A nanobody against a Deinococcus DUF4115 domain

A tyrosine sits on a strand of this Deinococcus DUF4115 domain-containing protein, a few residues before a pair of prolines in a loop. The starting nanobody was modelled against this patch and a nearby strand. All structures and binding effects here were computed, not measured.

Target: MTIRFAGQSWVRVTDREGQVLYEGVPPVGSVVKYPPGVSVRAGNAGAVQVRVGGGPEQAMGGAGQVVTRQY

Starting nanobody: QVQLVESVGGLVQPGDSLRLSCAASGPGFDRYVIAWFRQVPGKEREFVSHIDNLLIEVYADSVEGRFTISRDSAKRTVYLQMNTLAPEDTAAYYCAAGRKTIGLLTRPSDYVSWGQGTLVTVSS

Computed backbone of the complex, before any changes:
């Protein structure tokens, strides 16, 4: 899965075992590729664009929305 | 300190591919984030990609989908596969090593060890 940070958002990414893979405010314009099965929490879900497999890129949620999603 | 040596770059044409390698020697490779930066004369070094010891890949938006970073722990080497090269990709490419932190390591100041750089030229 791929996450593109199109705007500023705090995020936390956690693997299936509970290990934190990333936590912080990523630079806008960075793209991170994670293994399947991660949980993502975003403080500004509209700014966090996610692509799963070959599927379409989609925002995690609305602007300013705090969202946690399992991928 | 870890020492880094980039492979020889090259002169290629638009649309071509090129693979760079960054070989690490010295202690601590397993703890480092290894990054690629590039620099056009007169400009600051620009983040391209990095990979950590958990194989998490980070890219600048400008190269995502065209460039792929990978890491071979047994060979202590990081690779940058550059596809669909354009004249805008012409630069000196540097590999760098930094210690893993919780933040994203996209600034040159985040890195403690640097290779000598290798020139990639994409003809116009």
């Amino acid at each position: 899965m791929t996450i593109r940070f199109a705007g500023q958002s705090w995020v936390r990414v956690t693997d299936r075992e509970g290990q934190v893979l990333y936590e912080g405010v990523p630079p806008v314009g960075s793209v991170v590729k994670y293994p399947p099965g991660v949980s993502v929490r975003a403080g500004n879900a509209g700014a966090v664009q996610v692509r799963v497999g070959g599927g379409p890129e989609q925002a995690m949620g609305g602007a300013g929305q705090v969202v946690t999603r399992q991928y | 300190q870890v020492q880094l040596v980039e492979s020889v770059g090259g002169l290629v044409q638009p649309g071509d591919s090129l693979r760079l390698s960054c070989a690490a020697s010295g202690p601590g490779f397993d703890r480092y984030v290894i990054a690629w930066f590039r620099q056009v004369p007169g400009k600051e070094r620009e983040f391209v990609s990095h990979i950590d010891n958990l194989l998490i890949e980070v890219y600048a938006d400008s190269v995502e989908g065209r460039f792929t970073i990978s890491r071979d722990s047994a060979k202590r080497t990081v690779y940058l596969q550059m596809n669909t090269l354009a004249p805008e990709d012409t630069a000196a490419y540097y590999c760098a090593a930094g210690r893993k932190t919780i933040g994203l390591l996209t600034r040159p100041s985040d890195y403690v060890s640097w290779g000598q750089g290798t020139l990639v030229t994409v003809s116009s």

Numbering is sequential along each chain, and replacements are always in the nanobody. Initially, its Glu57, Tyr59 and Asp61 made backbone hydrogen bonds with target Lys33, Val31 and Gly29, as in strand pairing. Its CDR3 laid Leu104 against target Tyr22, Pro26 and Pro27. Each trial modified the best design so far, the working design.

1. With Tyr59Leu, predicted binding was essentially unaffected, and the starting design stayed. This CDR2 position kept its backbone bond to target Val31, and the leucine leaned on target Lys33. Elsewhere, nanobody Ile56 reached target Leu21 while nanobody Thr106 left target Pro27, so gains and losses may have cancelled.

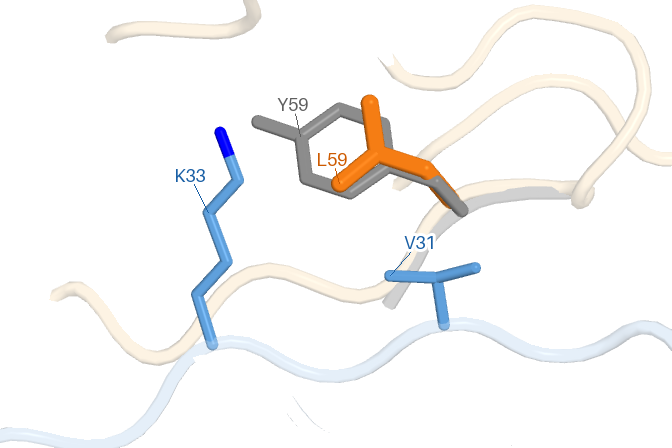
Tyr59Leu beside target Val31 and Lys33, with the old side chain gray, the new one orange and target residues blue. Throughout, dashed lines are the polar contacts of just the one model drawn; only those that persist from model to model count as bonds in the text.

2. Binding with Ile102Gly/Gly103Tyr was predicted to improve greatly, and this became the working design. In CDR3, position 102 gave up its packing against target Glu23, while Tyr103, like the glycine before it, only grazed target Tyr22. The contacts did not explain the gain, and neither replacement could be credited alone.

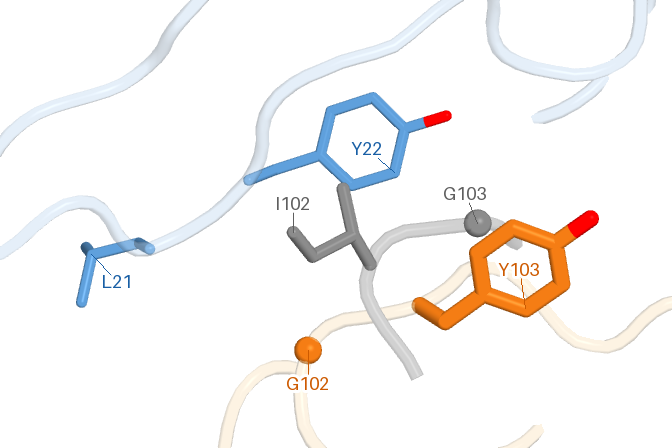
Ile102Gly/Gly103Tyr near target Leu21 and Tyr22, with the old binder laid onto the new pose.

3. Val33Thr/Leu104Phe pushed predicted binding upward, and both were carried forward. Nanobody position 33, in CDR1, had no steady target contact either way. Leu104 by then lay against target Tyr22, Pro26, Pro27 and Val32; phenylalanine kept these and also reached target Phe5. An aromatic ring plausibly suited this nonpolar patch, although the pair left its share uncertain.

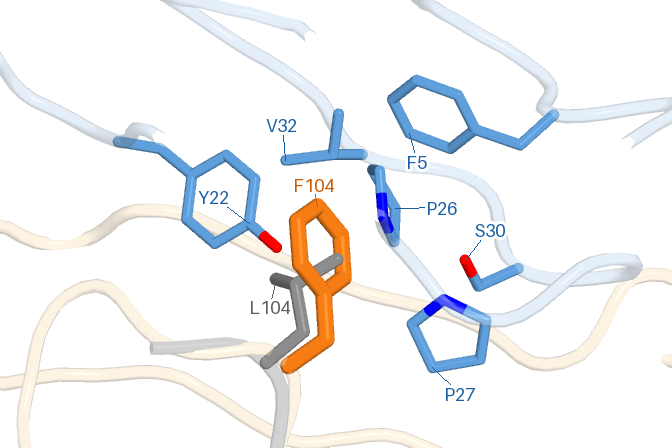
Leu104Phe among target Phe5, Tyr22, Pro26, Pro27 and Val32.

4. Next to the working design, the Asp52Asn variant was predicted to bind worse, and it was dropped. Neither side chain at this CDR2 position steadily touched the target, so any cost of removing the charge was presumably indirect.

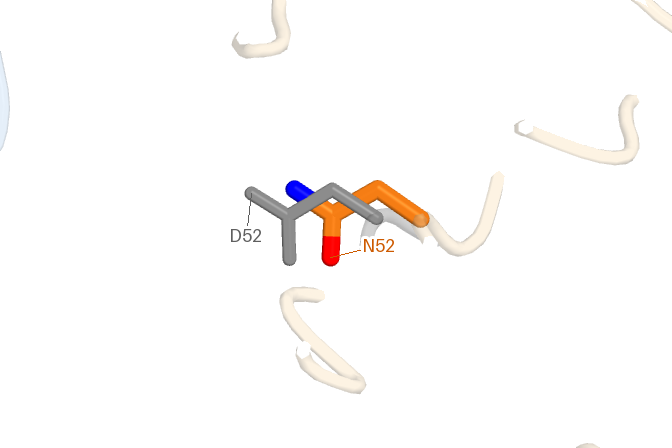
Asp52Asn, with no target residue close enough to draw.

5. The Leu55Gly/Val112Ser variant was computed to bind less strongly than the working design and was set aside. Neither position, in CDR2 and CDR3 respectively, held a target contact before or after. Losing nonpolar bulk may have loosened the loops, but the contacts offered no explanation.

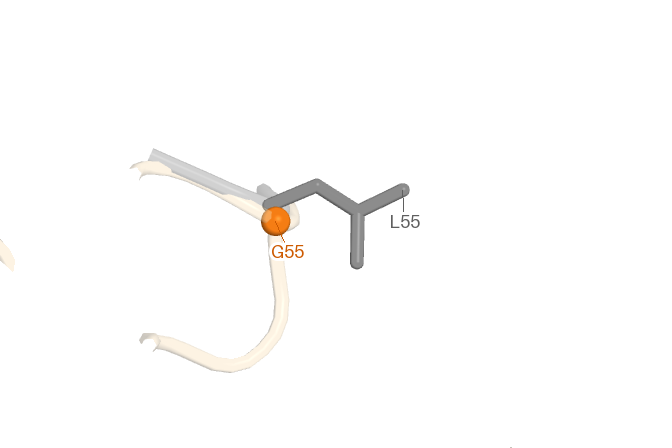
Leu55Gly, with no target residue within drawing range.

6. As for Gly102Ile/Phe104Leu, predicted binding suffered badly, and the pair was discarded. Both positions had returned to their starting residues. Ile102 merely brushed the target from Val20 to Glu23, while Leu104 lost the contact with target Phe5. That loss was a reasonable suspect, though not isolated here.

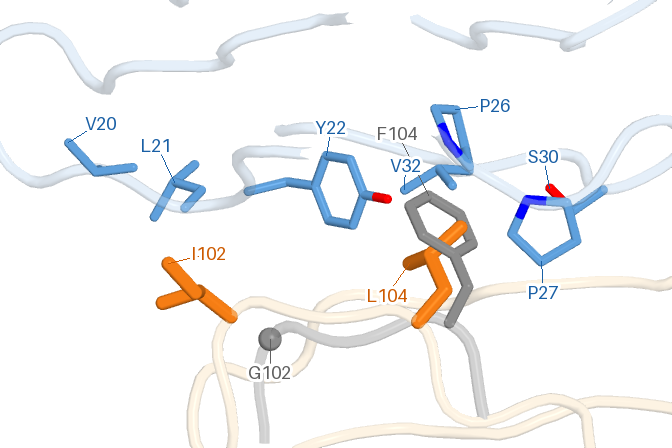
Gly102Ile/Phe104Leu near target Val20, Leu21, Tyr22, Pro26, Pro27 and Val32.

7. Binding with Glu57Ala/Tyr59Phe worsened sharply in the prediction, and the working design stood. Both original residues had bonded to the target backbone and rested against target Lys33. The variant could not be placed reliably, so its contacts were unknown. Removing a carboxylate and a hydroxyl beside a lysine may have mattered.

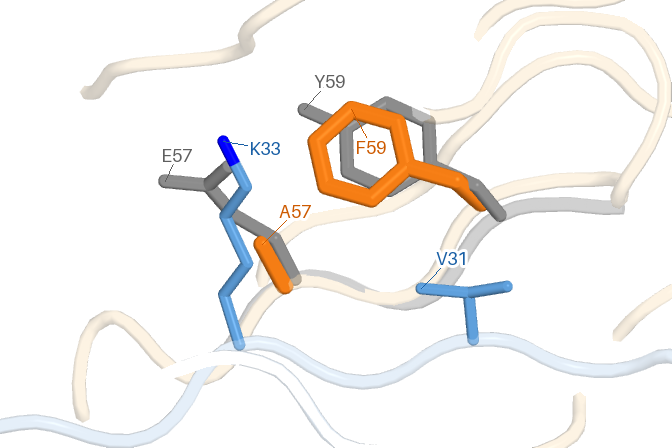
Glu57Ala/Tyr59Phe by target Val31 and Lys33.

8. Leu105Asp drove predicted binding far downward and was not kept. Neither residue made a lasting target contact. Position 105 adjoins Phe104 in CDR3, so swapping a nonpolar side chain for a charged one may have disturbed how the loop presented that ring.

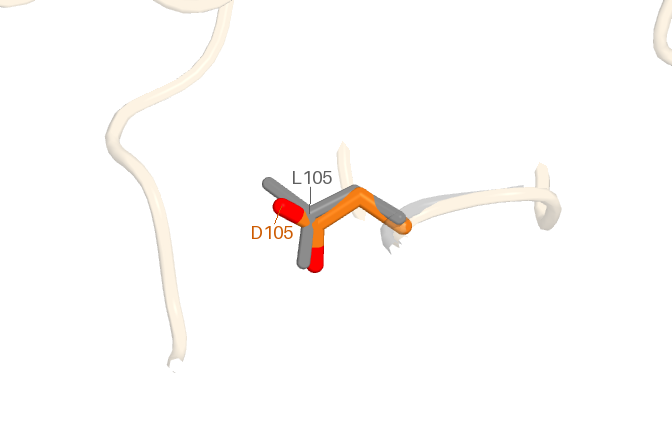
Leu105Asp, with no target residue near enough to show.

9. Compared with the working design, Tyr59Pro/Phe104Arg was predicted to bind far worse and was rejected. No dependable pose emerged. Proline lacks the amide hydrogen used in strand pairing, here with target Val31, and arginine brought charge to the position that had faced target Phe5 and Tyr22. Either could have been responsible.

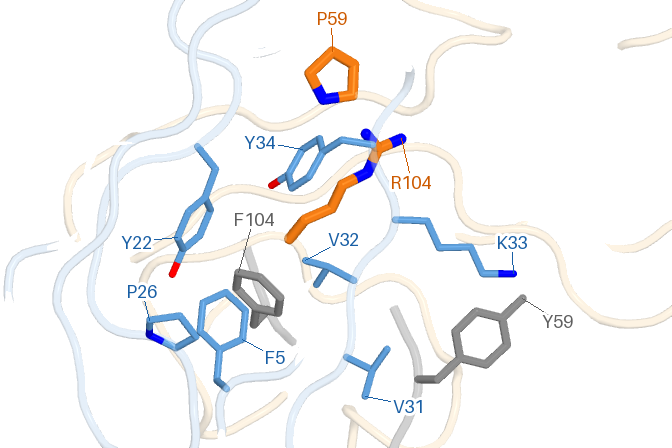
Tyr59Pro/Phe104Arg with target Phe5, Tyr22, Pro26, Val31, Val32 and Lys33.

10. The Val58Met variant was modelled as binding much less strongly and was left behind. Valine in CDR2 had nestled against target Val32; methionine did so too and also reached target Ser30. A short, branched side chain probably supported the paired strand better than a long, flexible one.

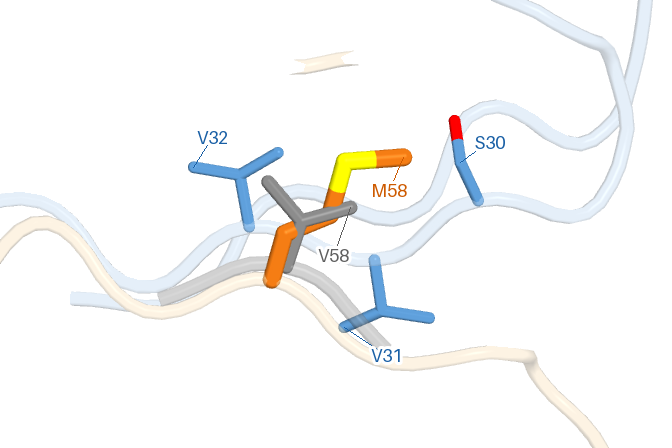
Val58Met beside target Ser30, Val31 and Val32.

11. In the case of Tyr59Ile, predicted binding suffered, so tyrosine stayed. The backbone bond to target Val31 survived, but the side chain now lay on Val31 instead of target Lys33. Leucine, tolerated earlier, had reached that lysine, which suggested that this contact was useful.

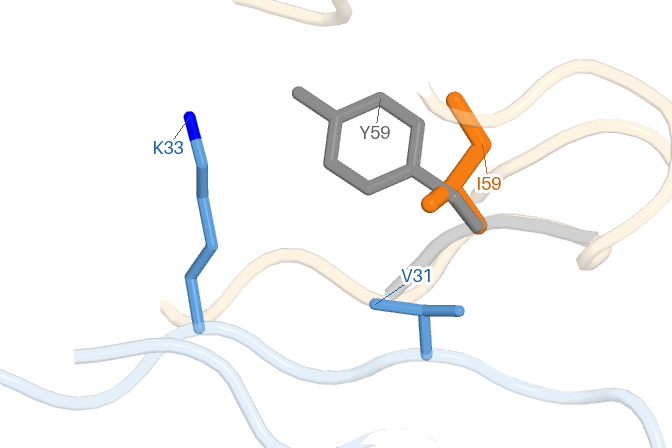
Tyr59Ile beside target Val31 and Lys33.

12. Binding with Glu57Met/Tyr59Leu was predicted to worsen, and neither was kept. Both positions retained their backbone bonds and their packing on target Lys33, and nanobody Glu64 gained a salt bridge to that lysine. Losing the acid at 57 might explain the decline, but leucine had been tested alone only in the starting design.

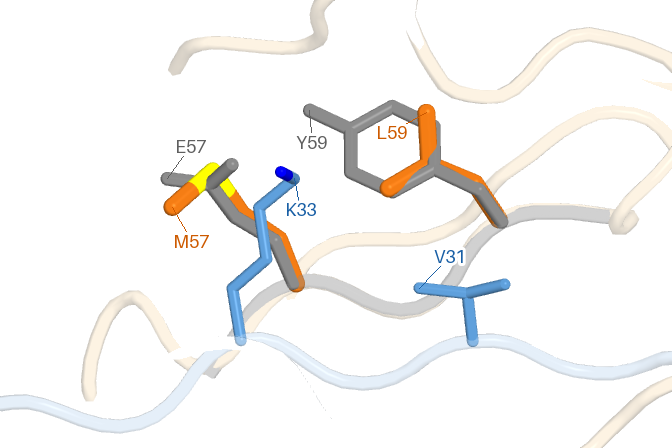
Glu57Met/Tyr59Leu against target Val31 and Lys33.

13. Gly102Tyr/Tyr103Glu moved predicted binding upward, giving a new working design. Glycine had only skimmed target Leu21 and Tyr22, whereas Tyr102 lay against Leu21 and hydrogen-bonded to target Gln19. Position 103 still hardly met Tyr22. The new contacts pointed toward 102, without excluding a contribution from the glutamate.

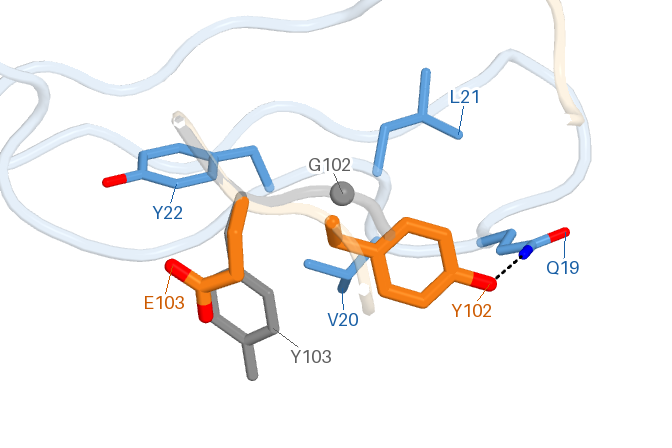
Gly102Tyr/Tyr103Glu near target Gln19, Val20, Leu21 and Tyr22.

14. Set against the working design, Phe104Met/Thr106Ser was predicted to bind far worse and was dropped. Methionine touched the same target residues as the ring, including Phe5, and serine stayed on target Pro27. Nanobody Tyr102 gained target Val20, while nanobody Asp61 lost a salt bridge to target Arg4. Touching the same partners may have been insufficient without the ring's flat, rigid shape, though the serine could also have contributed.

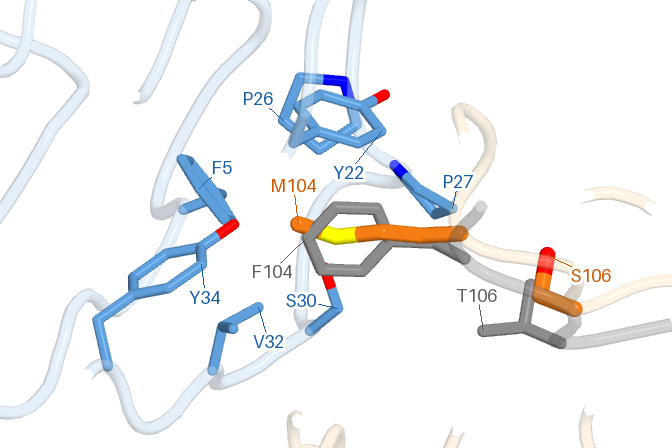
Phe104Met/Thr106Ser among target Phe5, Tyr22, Pro26, Pro27 and Val32.

15. The Tyr59Gly/Glu103Val variant was expected to bind less strongly and was not adopted. Gly59 kept the backbone bond to target Val31 but had no side chain to lay on target Lys33, a plausible cost. Val103 remained marginal at target Tyr22. Nanobody Glu57 gained a salt bridge to Lys33 and nanobody Phe104 reached target Ser30, apparently without compensating.

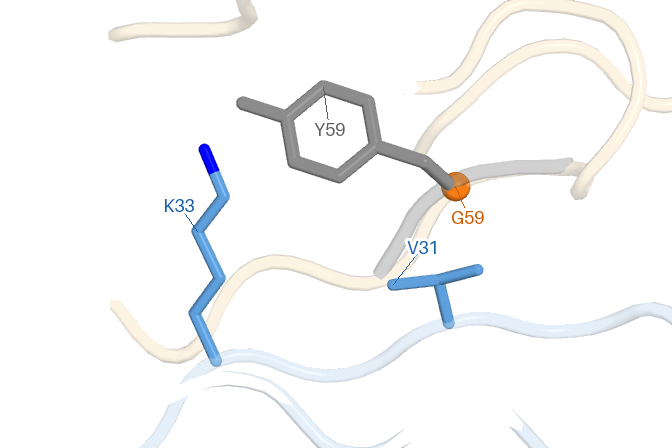
Tyr59Gly beside target Val31 and Lys33.

16. With Tyr59Phe/Phe104Asp, predicted binding suffered severely, and the working design was unchanged. The variant's position on the target was too uncertain to read contacts. A carboxylate seemed ill suited to the nonpolar patch around target Phe5, but Tyr59Phe had also been present in an earlier variant without a reliable pose, so the blame could not be assigned.

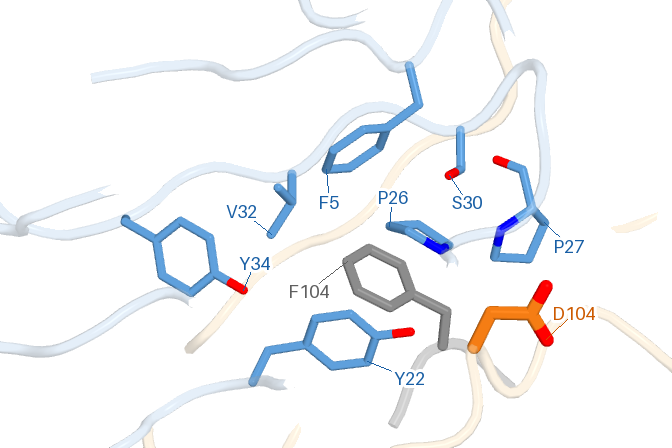
Phe104Asp laid onto the earlier design's pose, near target Phe5, Tyr22, Pro26, Pro27 and Val32.

17. Binding with Tyr102Arg was predicted to improve, and arginine was carried forward. It kept the packing on target Leu21 and exchanged the hydrogen bond to target Gln19 for one to the backbone of target Val20. Its long aliphatic stem and hydrogen-donating tip seemed to suit a leucine next to an accessible backbone.

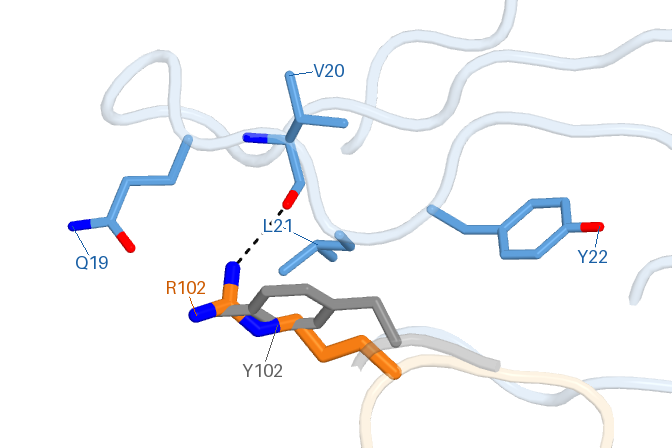
Tyr102Arg beside target Gln19, Val20, Leu21 and Tyr22.

18. Phe104Leu sent predicted binding steeply downward, so phenylalanine remained. Leucine held on to target Tyr22, Pro26, Pro27 and Val32 but fell short of target Phe5, and a new salt bridge from nanobody Glu57 to target Lys33 did not rescue it. This single replacement isolated the value of the ring, which probably filled the patch more completely.

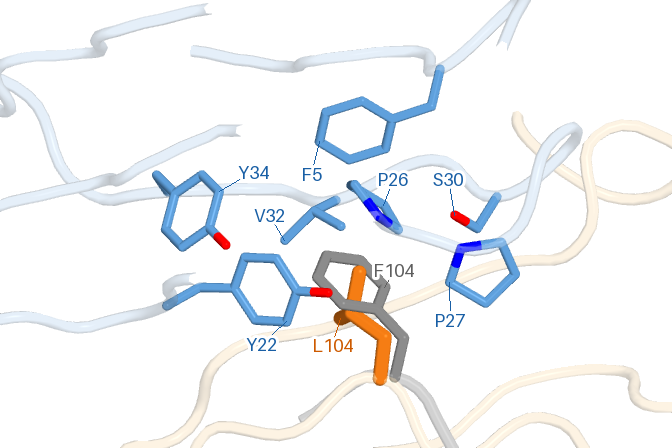
Phe104Leu among target Phe5, Tyr22, Pro26, Pro27 and Val32.

The best design overall came from trial 17 and carried Val33Thr/Ile102Arg/Gly103Glu/Leu104Phe relative to the start. It was predicted to bind far better than the starting nanobody, with a confidently modelled interface.

Final nanobody: QVQLVESVGGLVQPGDSLRLSCAASGPGFDRYTIAWFRQVPGKEREFVSHIDNLLIEVYADSVEGRFTISRDSAKRTVYLQMNTLAPEDTAAYYCAAGRKTREFLTRPSDYVSWGQGTLVTVSS

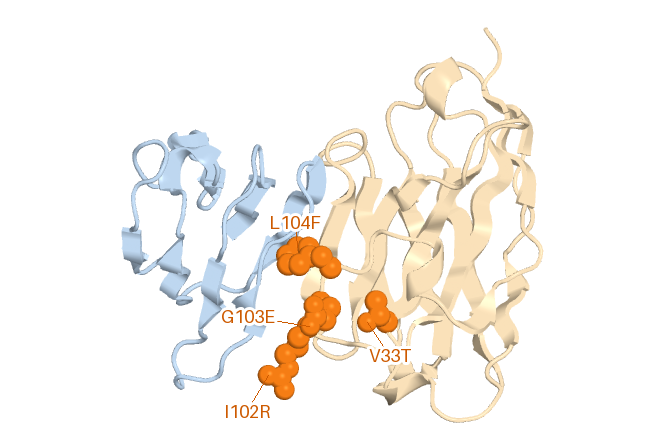
The final complex, with the target pale blue, the nanobody pale orange and side chains that differ from the start as orange spheres.

The predictions favored a binder that paired its backbone with target Gly29, Val31 and Lys33. Along that stretch they preferred the original Glu57 and Tyr59 against target Lys33, and compact Val58 against target Val32. Nanobody Ile56 on target Tyr34, and the salt bridges from framework Asp61 and Glu64 to target Arg4 and Arg51, completed this side, although those positions were never varied.

In CDR3, the predictions favored phenylalanine at 104, set among target Phe5, Tyr22, Pro26, Pro27 and Val32, with Thr106 alongside on Pro27. At 102 they favored a long side chain that could lie on target Leu21 and donate a hydrogen bond, arginine more than tyrosine. They argued against leucine at 104, methionine at 58, isoleucine at 59, asparagine at 52 and aspartate at 105, even though the last two positions had no steady target contact. Charge or methionine at 104 and proline or glycine at 59 also looked unpromising, but these were tested only in pairs.